A minibinder against an RNA-binding S4 domain-containing protein

The target was an RNA-binding S4 domain-containing protein from unclassified Betaproteobacteria, and its partner was a 73-residue minibinder.

Target sequence: MPEKDDPRVRLDKWLYAARFYKTRTIAAQAIESGRARVDDQRVKPSYAVKAGTRITLSKDSLVWKVEVTAVSDKRGPASEAARLYRESTESAAVREEEIAKRKAVAASAPRTSGRPTKRDRRKLHSFFEKN

Starting binder sequence: QSYSFEVPYIDPDTGKIEVATLYAKSIDQIRDRLRMMLEDGEISKKQFKEDFKENKKEFLKWRKRMKALKKNQ

The site centred on a target helix bearing T25, A28, Q29 and E32, with T23 and R24 in the preceding loop. Binder residues L22, R33, M36 and M37 gathered around T25, while the binder's E39 and D40 paired with target R24, and its D13 with target R75. All structures and the effects of every swap were computed, not measured. Each trial began from the current lead, the best design up to that point.

1. The variant with K25->E and E50->S was predicted to behave as an improved binder. Neither binder position, in a loop and the second helix respectively, had steady contact with the target before or after, so contacts did not explain the gain. Both swaps were carried forward.

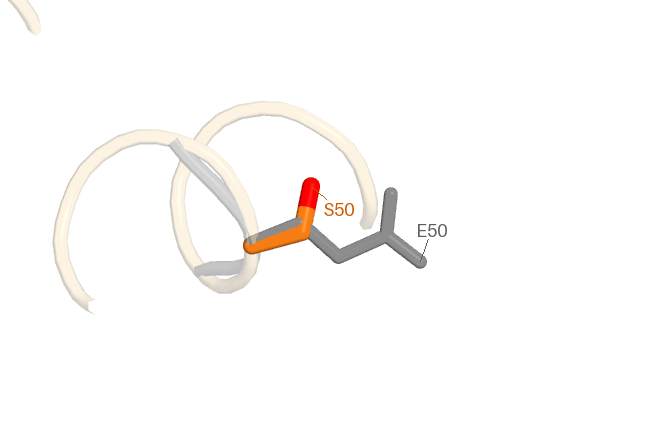
E50->S, with the old binder laid onto the new pose, the old side chain gray and the new orange; target residues, blue in close-ups, are too distant to appear. Throughout, dashed lines are the polar contacts of just the one model drawn; the description keeps to bonds found in a majority of the models.

2. In comparison to the current lead, the binder carrying R33->N and S50->E showed a predicted loss of affinity. In the first helix, R33 had lain against target T25 and Q29 and formed a salt bridge with E32. The variant could not be placed reliably. Asparagine may have been too short for those contacts, though the return of E50 could also have mattered.

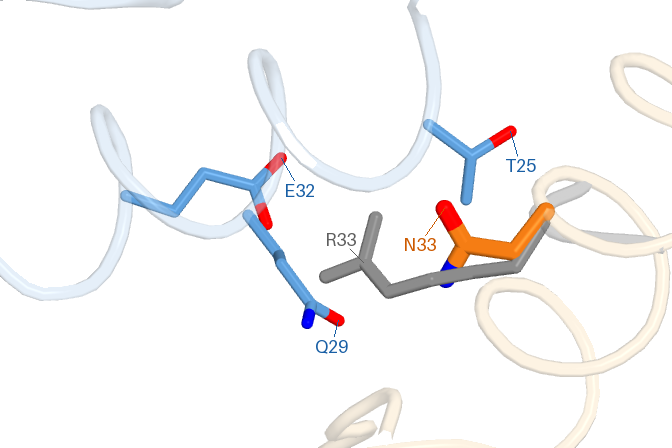
R33->N, overlaid on the earlier pose, with target T25, Q29 and E32.

3. Modelled binding under L22->I and Q29->N was impaired. L22, in the second strand, had rested on target T25, while the binder's Q29 had only grazed target E32. No dependable pose emerged; isoleucine's branching near the backbone was one possible cause.

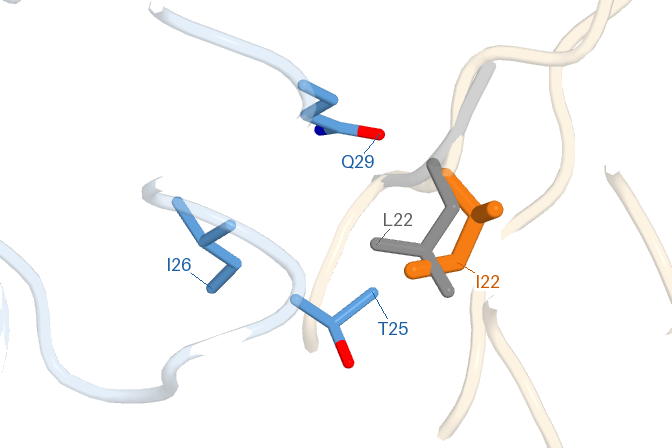
L22->I, overlaid on the earlier pose, with target T25, I26 and Q29.

4. If tested, D11->Y with L22->G was expected to come out far behind the current lead. The swaps removed an acid near target K22 and the side chain covering T25, and the binding geometry became uncertain. Glycine may also have loosened the strand.

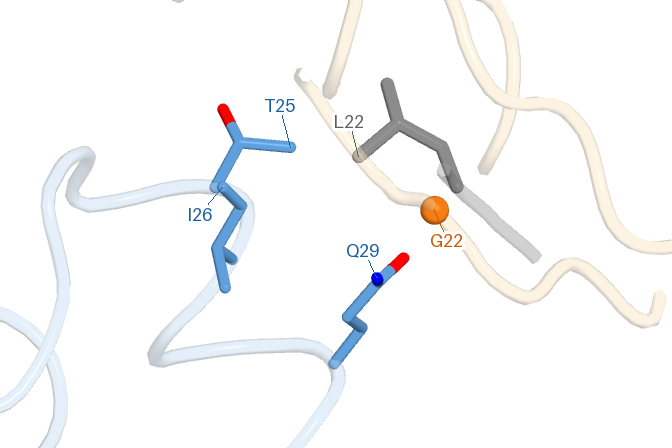
L22->G, overlaid on the earlier pose, with target T25, I26 and Q29.

5. As modelled, Y9->H with D13->E probably impaired recognition of the target. In the first strand, histidine only brushed target T23, where tyrosine had been well seated. The loop's E13 kept the salt bridges to target R19 and R75, suggesting that the lost packing was the likelier cause.

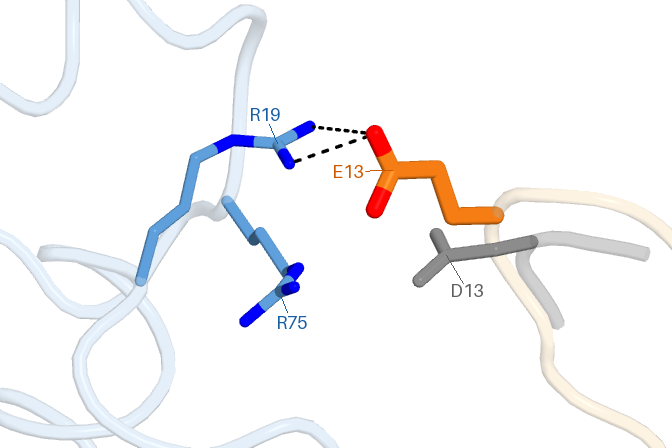
D13->E with target R19 and R75.

6. The variant with D13->Q and E18->Y was predicted to be a severely compromised binder. Its placement was unresolved. Neutral glutamine could not reproduce the salt bridges to target R19 and R75, a plausible cost, although replacing E18 at the edge of target K22 may have contributed.

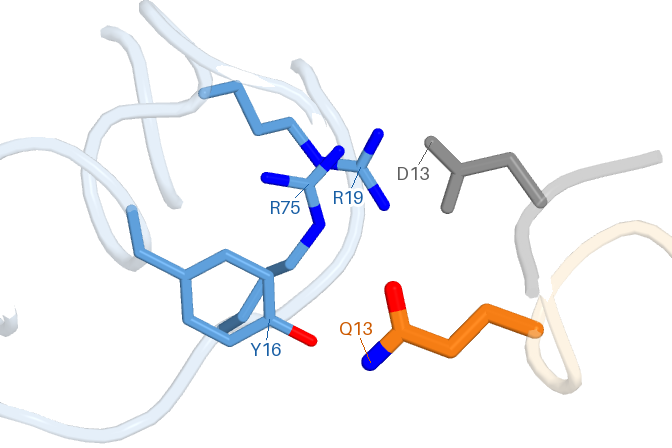
D13->Q, overlaid on the earlier pose, with target Y16, R19 and R75.

7. Compared with the current lead, the binder carrying P12->K and A20->M showed a large gain in predicted affinity. In the second strand, A20 had reached only target I26, whereas methionine spread across T23, T25 and I26. Position 12 still just skimmed target Y16, so methionine's added nonpolar surface seemed the better explanation. The binder shifted, losing backbone hydrogen bonds from its T21 to target Q29 and its R33 to target T25. Both swaps were kept.

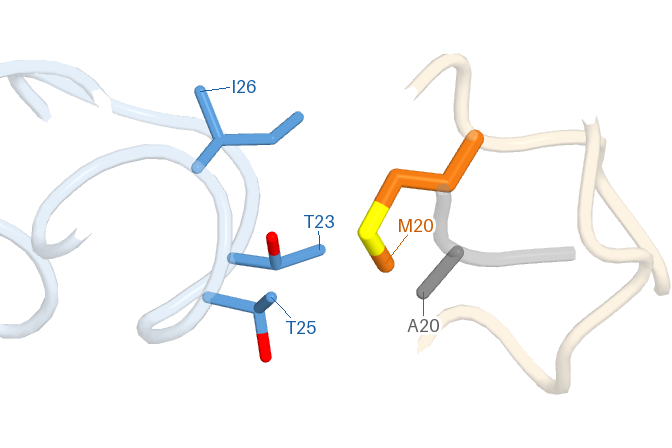
A20->M with target T23, T25 and I26.

8. Predicted binding under R33->Y and E42->N was improved. Tyrosine still covered target T25 and Q29, and replaced the salt bridge to E32 with a hydrogen bond. Loop residue 42 left target T23 for a glancing contact with F127, and binder S44 gained a hydrogen bond to the backbone of target K130. Either swap could have been responsible, and both joined the current lead.

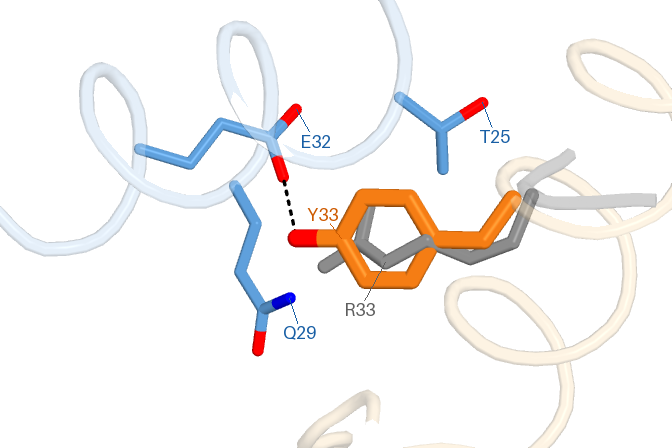
R33->Y with target T25, Q29 and E32.

9. In a test, I10->W with Q47->Y was expected to fall far behind the current lead. I10 had leaned on target F127, while Q47, in the second helix, had met F127 and K130 and hydrogen-bonded to N131. Neither aromatic replacement held a steady contact, and the binder shifted, perhaps because the rings were too bulky there.

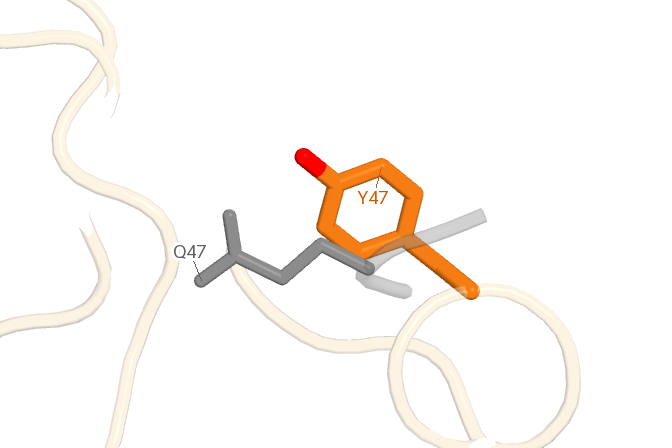
Q47->Y, with the old binder laid onto the new pose and no target residue near enough to draw.

10. By prediction, I10->T with Y33->Q probably impaired recognition severely. Threonine scarcely reached target F127, and glutamine kept T25 but lost Q29 and E32. The salt bridge from binder E39 to target R24 also disappeared. Both smaller, polar side chains plausibly buried too little surface.

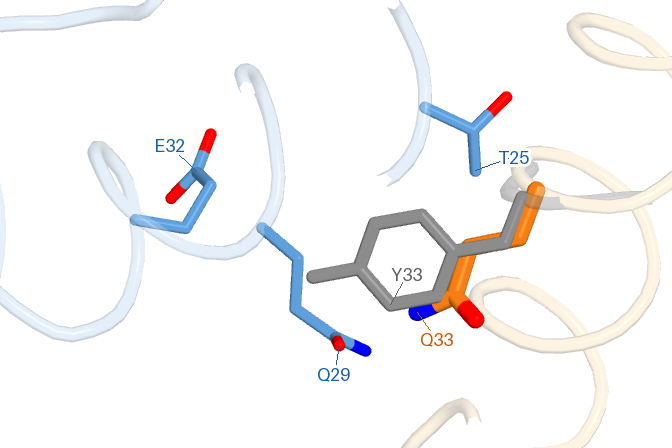
Y33->Q with target T25, Q29 and E32.

11. The variant with Y9->L and V19->A was computed to be a much poorer binder. Y9 had lain against target T23, whereas V19 had made no lasting target contact and may instead have supported the binder's strands. Without a trustworthy pose, the cause stayed open.

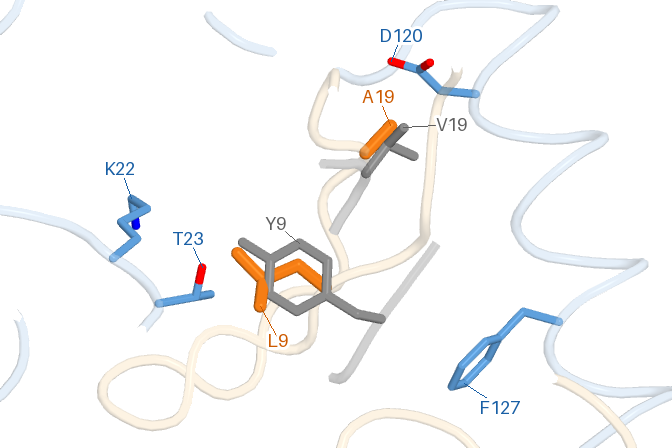
Y9->L and V19->A, overlaid on the earlier pose, with target K22, T23, D120 and F127.

12. Relative to the current lead, the binder carrying T21->N and S50->N lost predicted affinity. Position 21 remained marginal to the interface. S50 had by now acquired a hydrogen bond to target K130, which asparagine did not keep, and binder P8 and I10 came away from target F127. The compact serine may have fitted better.

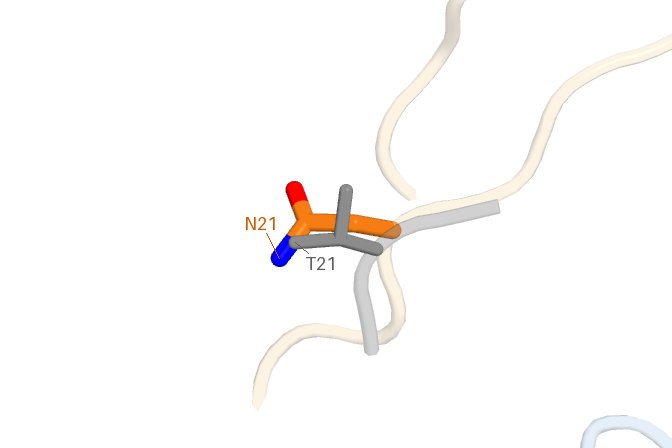
T21->N, with no target residue near enough to draw.

13. Computed binding under M20->E and M36->L was impaired. Glutamate retained only target I26, and leucine, in the first helix, kept T25 but lost R24 and A28. The shifted binder gained backbone hydrogen bonds to T25, which apparently did not compensate for the methionines' broad nonpolar coverage.

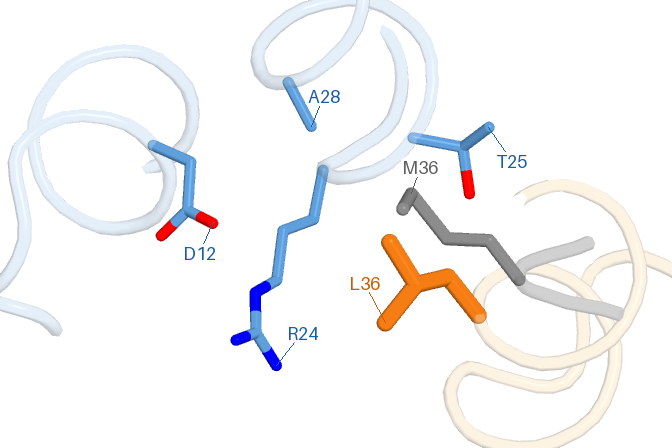
M36->L with target D12, R24, T25 and A28.

14. If tested, Y9->I with I17->H was expected to trail the current lead. I17, in the second strand, had nestled among target L124, F127 and F128; the more polar histidine left that hydrophobic patch, and I9 hardly reached T23. The pose moved, and a new salt bridge from binder E18 to target K22 seemed insufficient to offset the losses.

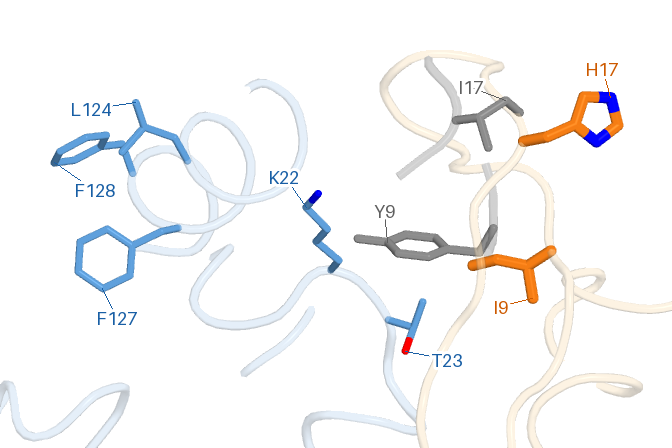
I17->H and Y9->I with target K22, T23, L124, F127 and F128.

15. As modelled, P8->R with I17->V probably left recognition about intact. Yet the binder shifted, position 8 lost target K123 and F127, and position 17 left its hydrophobic patch. The contacts did not explain this tolerance, and the swaps were not adopted.

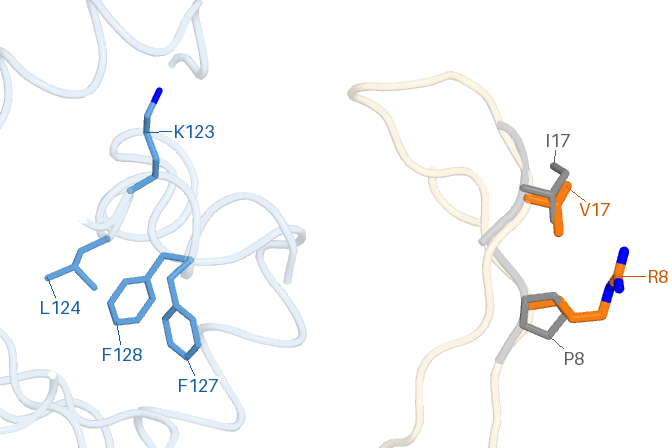
I17->V and P8->R with target K123, L124, F127 and F128.

16. The variant with I10->Y and Y33->W was predicted to behave much like the current lead. Y10 lost target F127, while tryptophan gave up the hydrogen bond to E32 but lay across T25, A28, Q29 and E32. Its broader ring may have balanced the losses. The current lead stood.

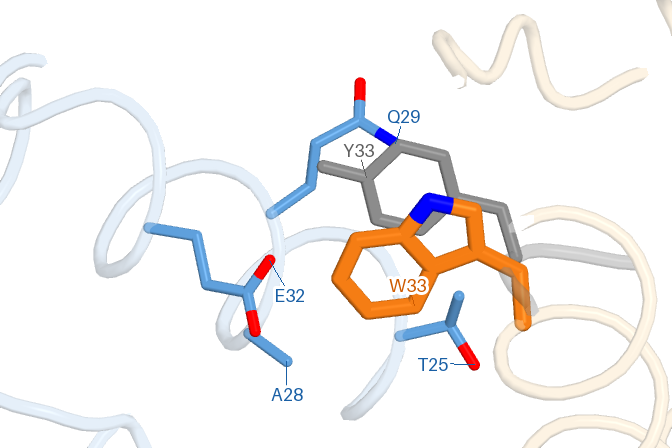
Y33->W with target T25, A28, Q29 and E32.

17. Against the current lead, the binder carrying I10->M and M20->L showed lower predicted affinity. M10 lost target F127, and L20 held T25 and I26 but not T23. Hydrophobic character alone apparently did not suffice, with shape and reach also counting.

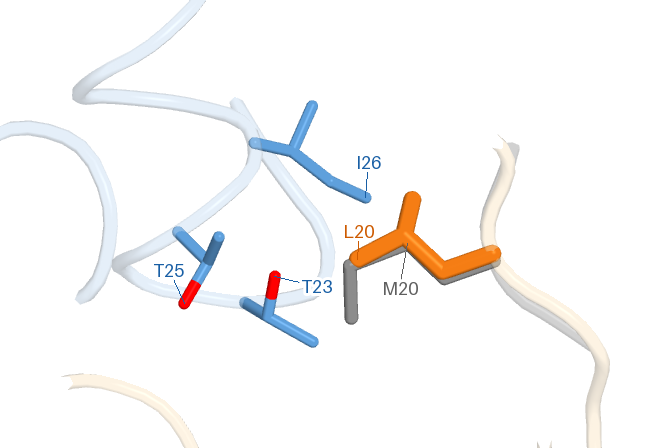
M20->L with target T23, T25 and I26.

18. Predicted binding under Y33->H and D40->N was greatly impaired. No reliable complex was obtained. Histidine offered a smaller ring to target T25 and Q29, and asparagine lacked the charge that had paired with R24; either change in the first helix could have been costly.

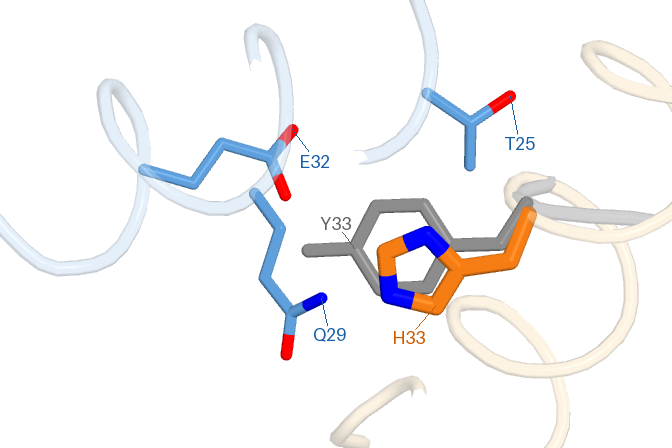
Y33->H, overlaid on the earlier pose, with target T25, Q29 and E32.

19. In a test, K12->R with Q47->E was expected to finish far behind the current lead. Position 12 still only grazed target Y16. In a shifted pose, E47 exchanged glutamine's contacts with target F127, K130 and N131 for faint ones with K123 and S126, possibly because a carboxylate cannot donate a hydrogen bond and is costly to bury.

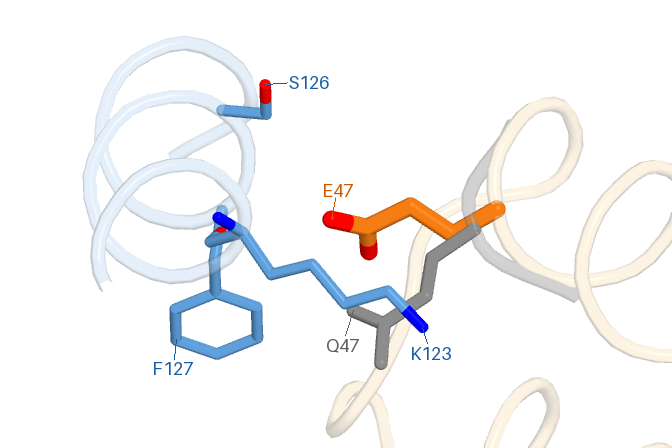
Q47->E, with the old binder laid onto the new pose, beside target K123, S126 and F127.

The best design was that of trial 8, carrying P12->K, A20->M, K25->E, R33->Y, E42->N and E50->S. It was predicted to bind far better than the starting design, with a confidently modelled interface.

Final binder sequence: QSYSFEVPYIDKDTGKIEVMTLYAESIDQIRDYLRMMLEDGNISKKQFKSDFKENKKEFLKWRKRMKALKKNQ

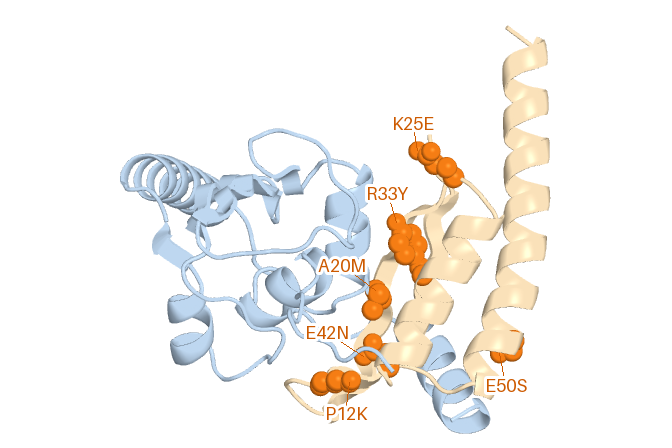
The final complex, with the target pale blue, the binder pale orange and side chains that differ from the start as orange spheres.

Because swaps came in pairs, the preferences of single positions remained inferences. Above all, the predictions favored broad coverage of the target surface around T25: long, flexible methionines at binder positions 20 and 36, leucine at 22, tyrosine at 9, and a large aromatic residue, tyrosine or tryptophan, at 33. Around this core they favored acids facing the target's basic residues, with binder D11 opposite K22, D13 opposite R19 and R75, and E39 and D40 opposite R24.

At the target's C-terminal end, the predictions favored neutral hydrogen-bonding side chains, binder Q47 and S50, around target K130. Binder P8, I10 and I17 supplied nonpolar contact with target F127, although some variants lost it without a predicted penalty. The changes to avoid, on this evidence, were shortening the side chains around T25, neutralizing binder D11, D13 or D40, and placing an aromatic ring or an acid at position 47.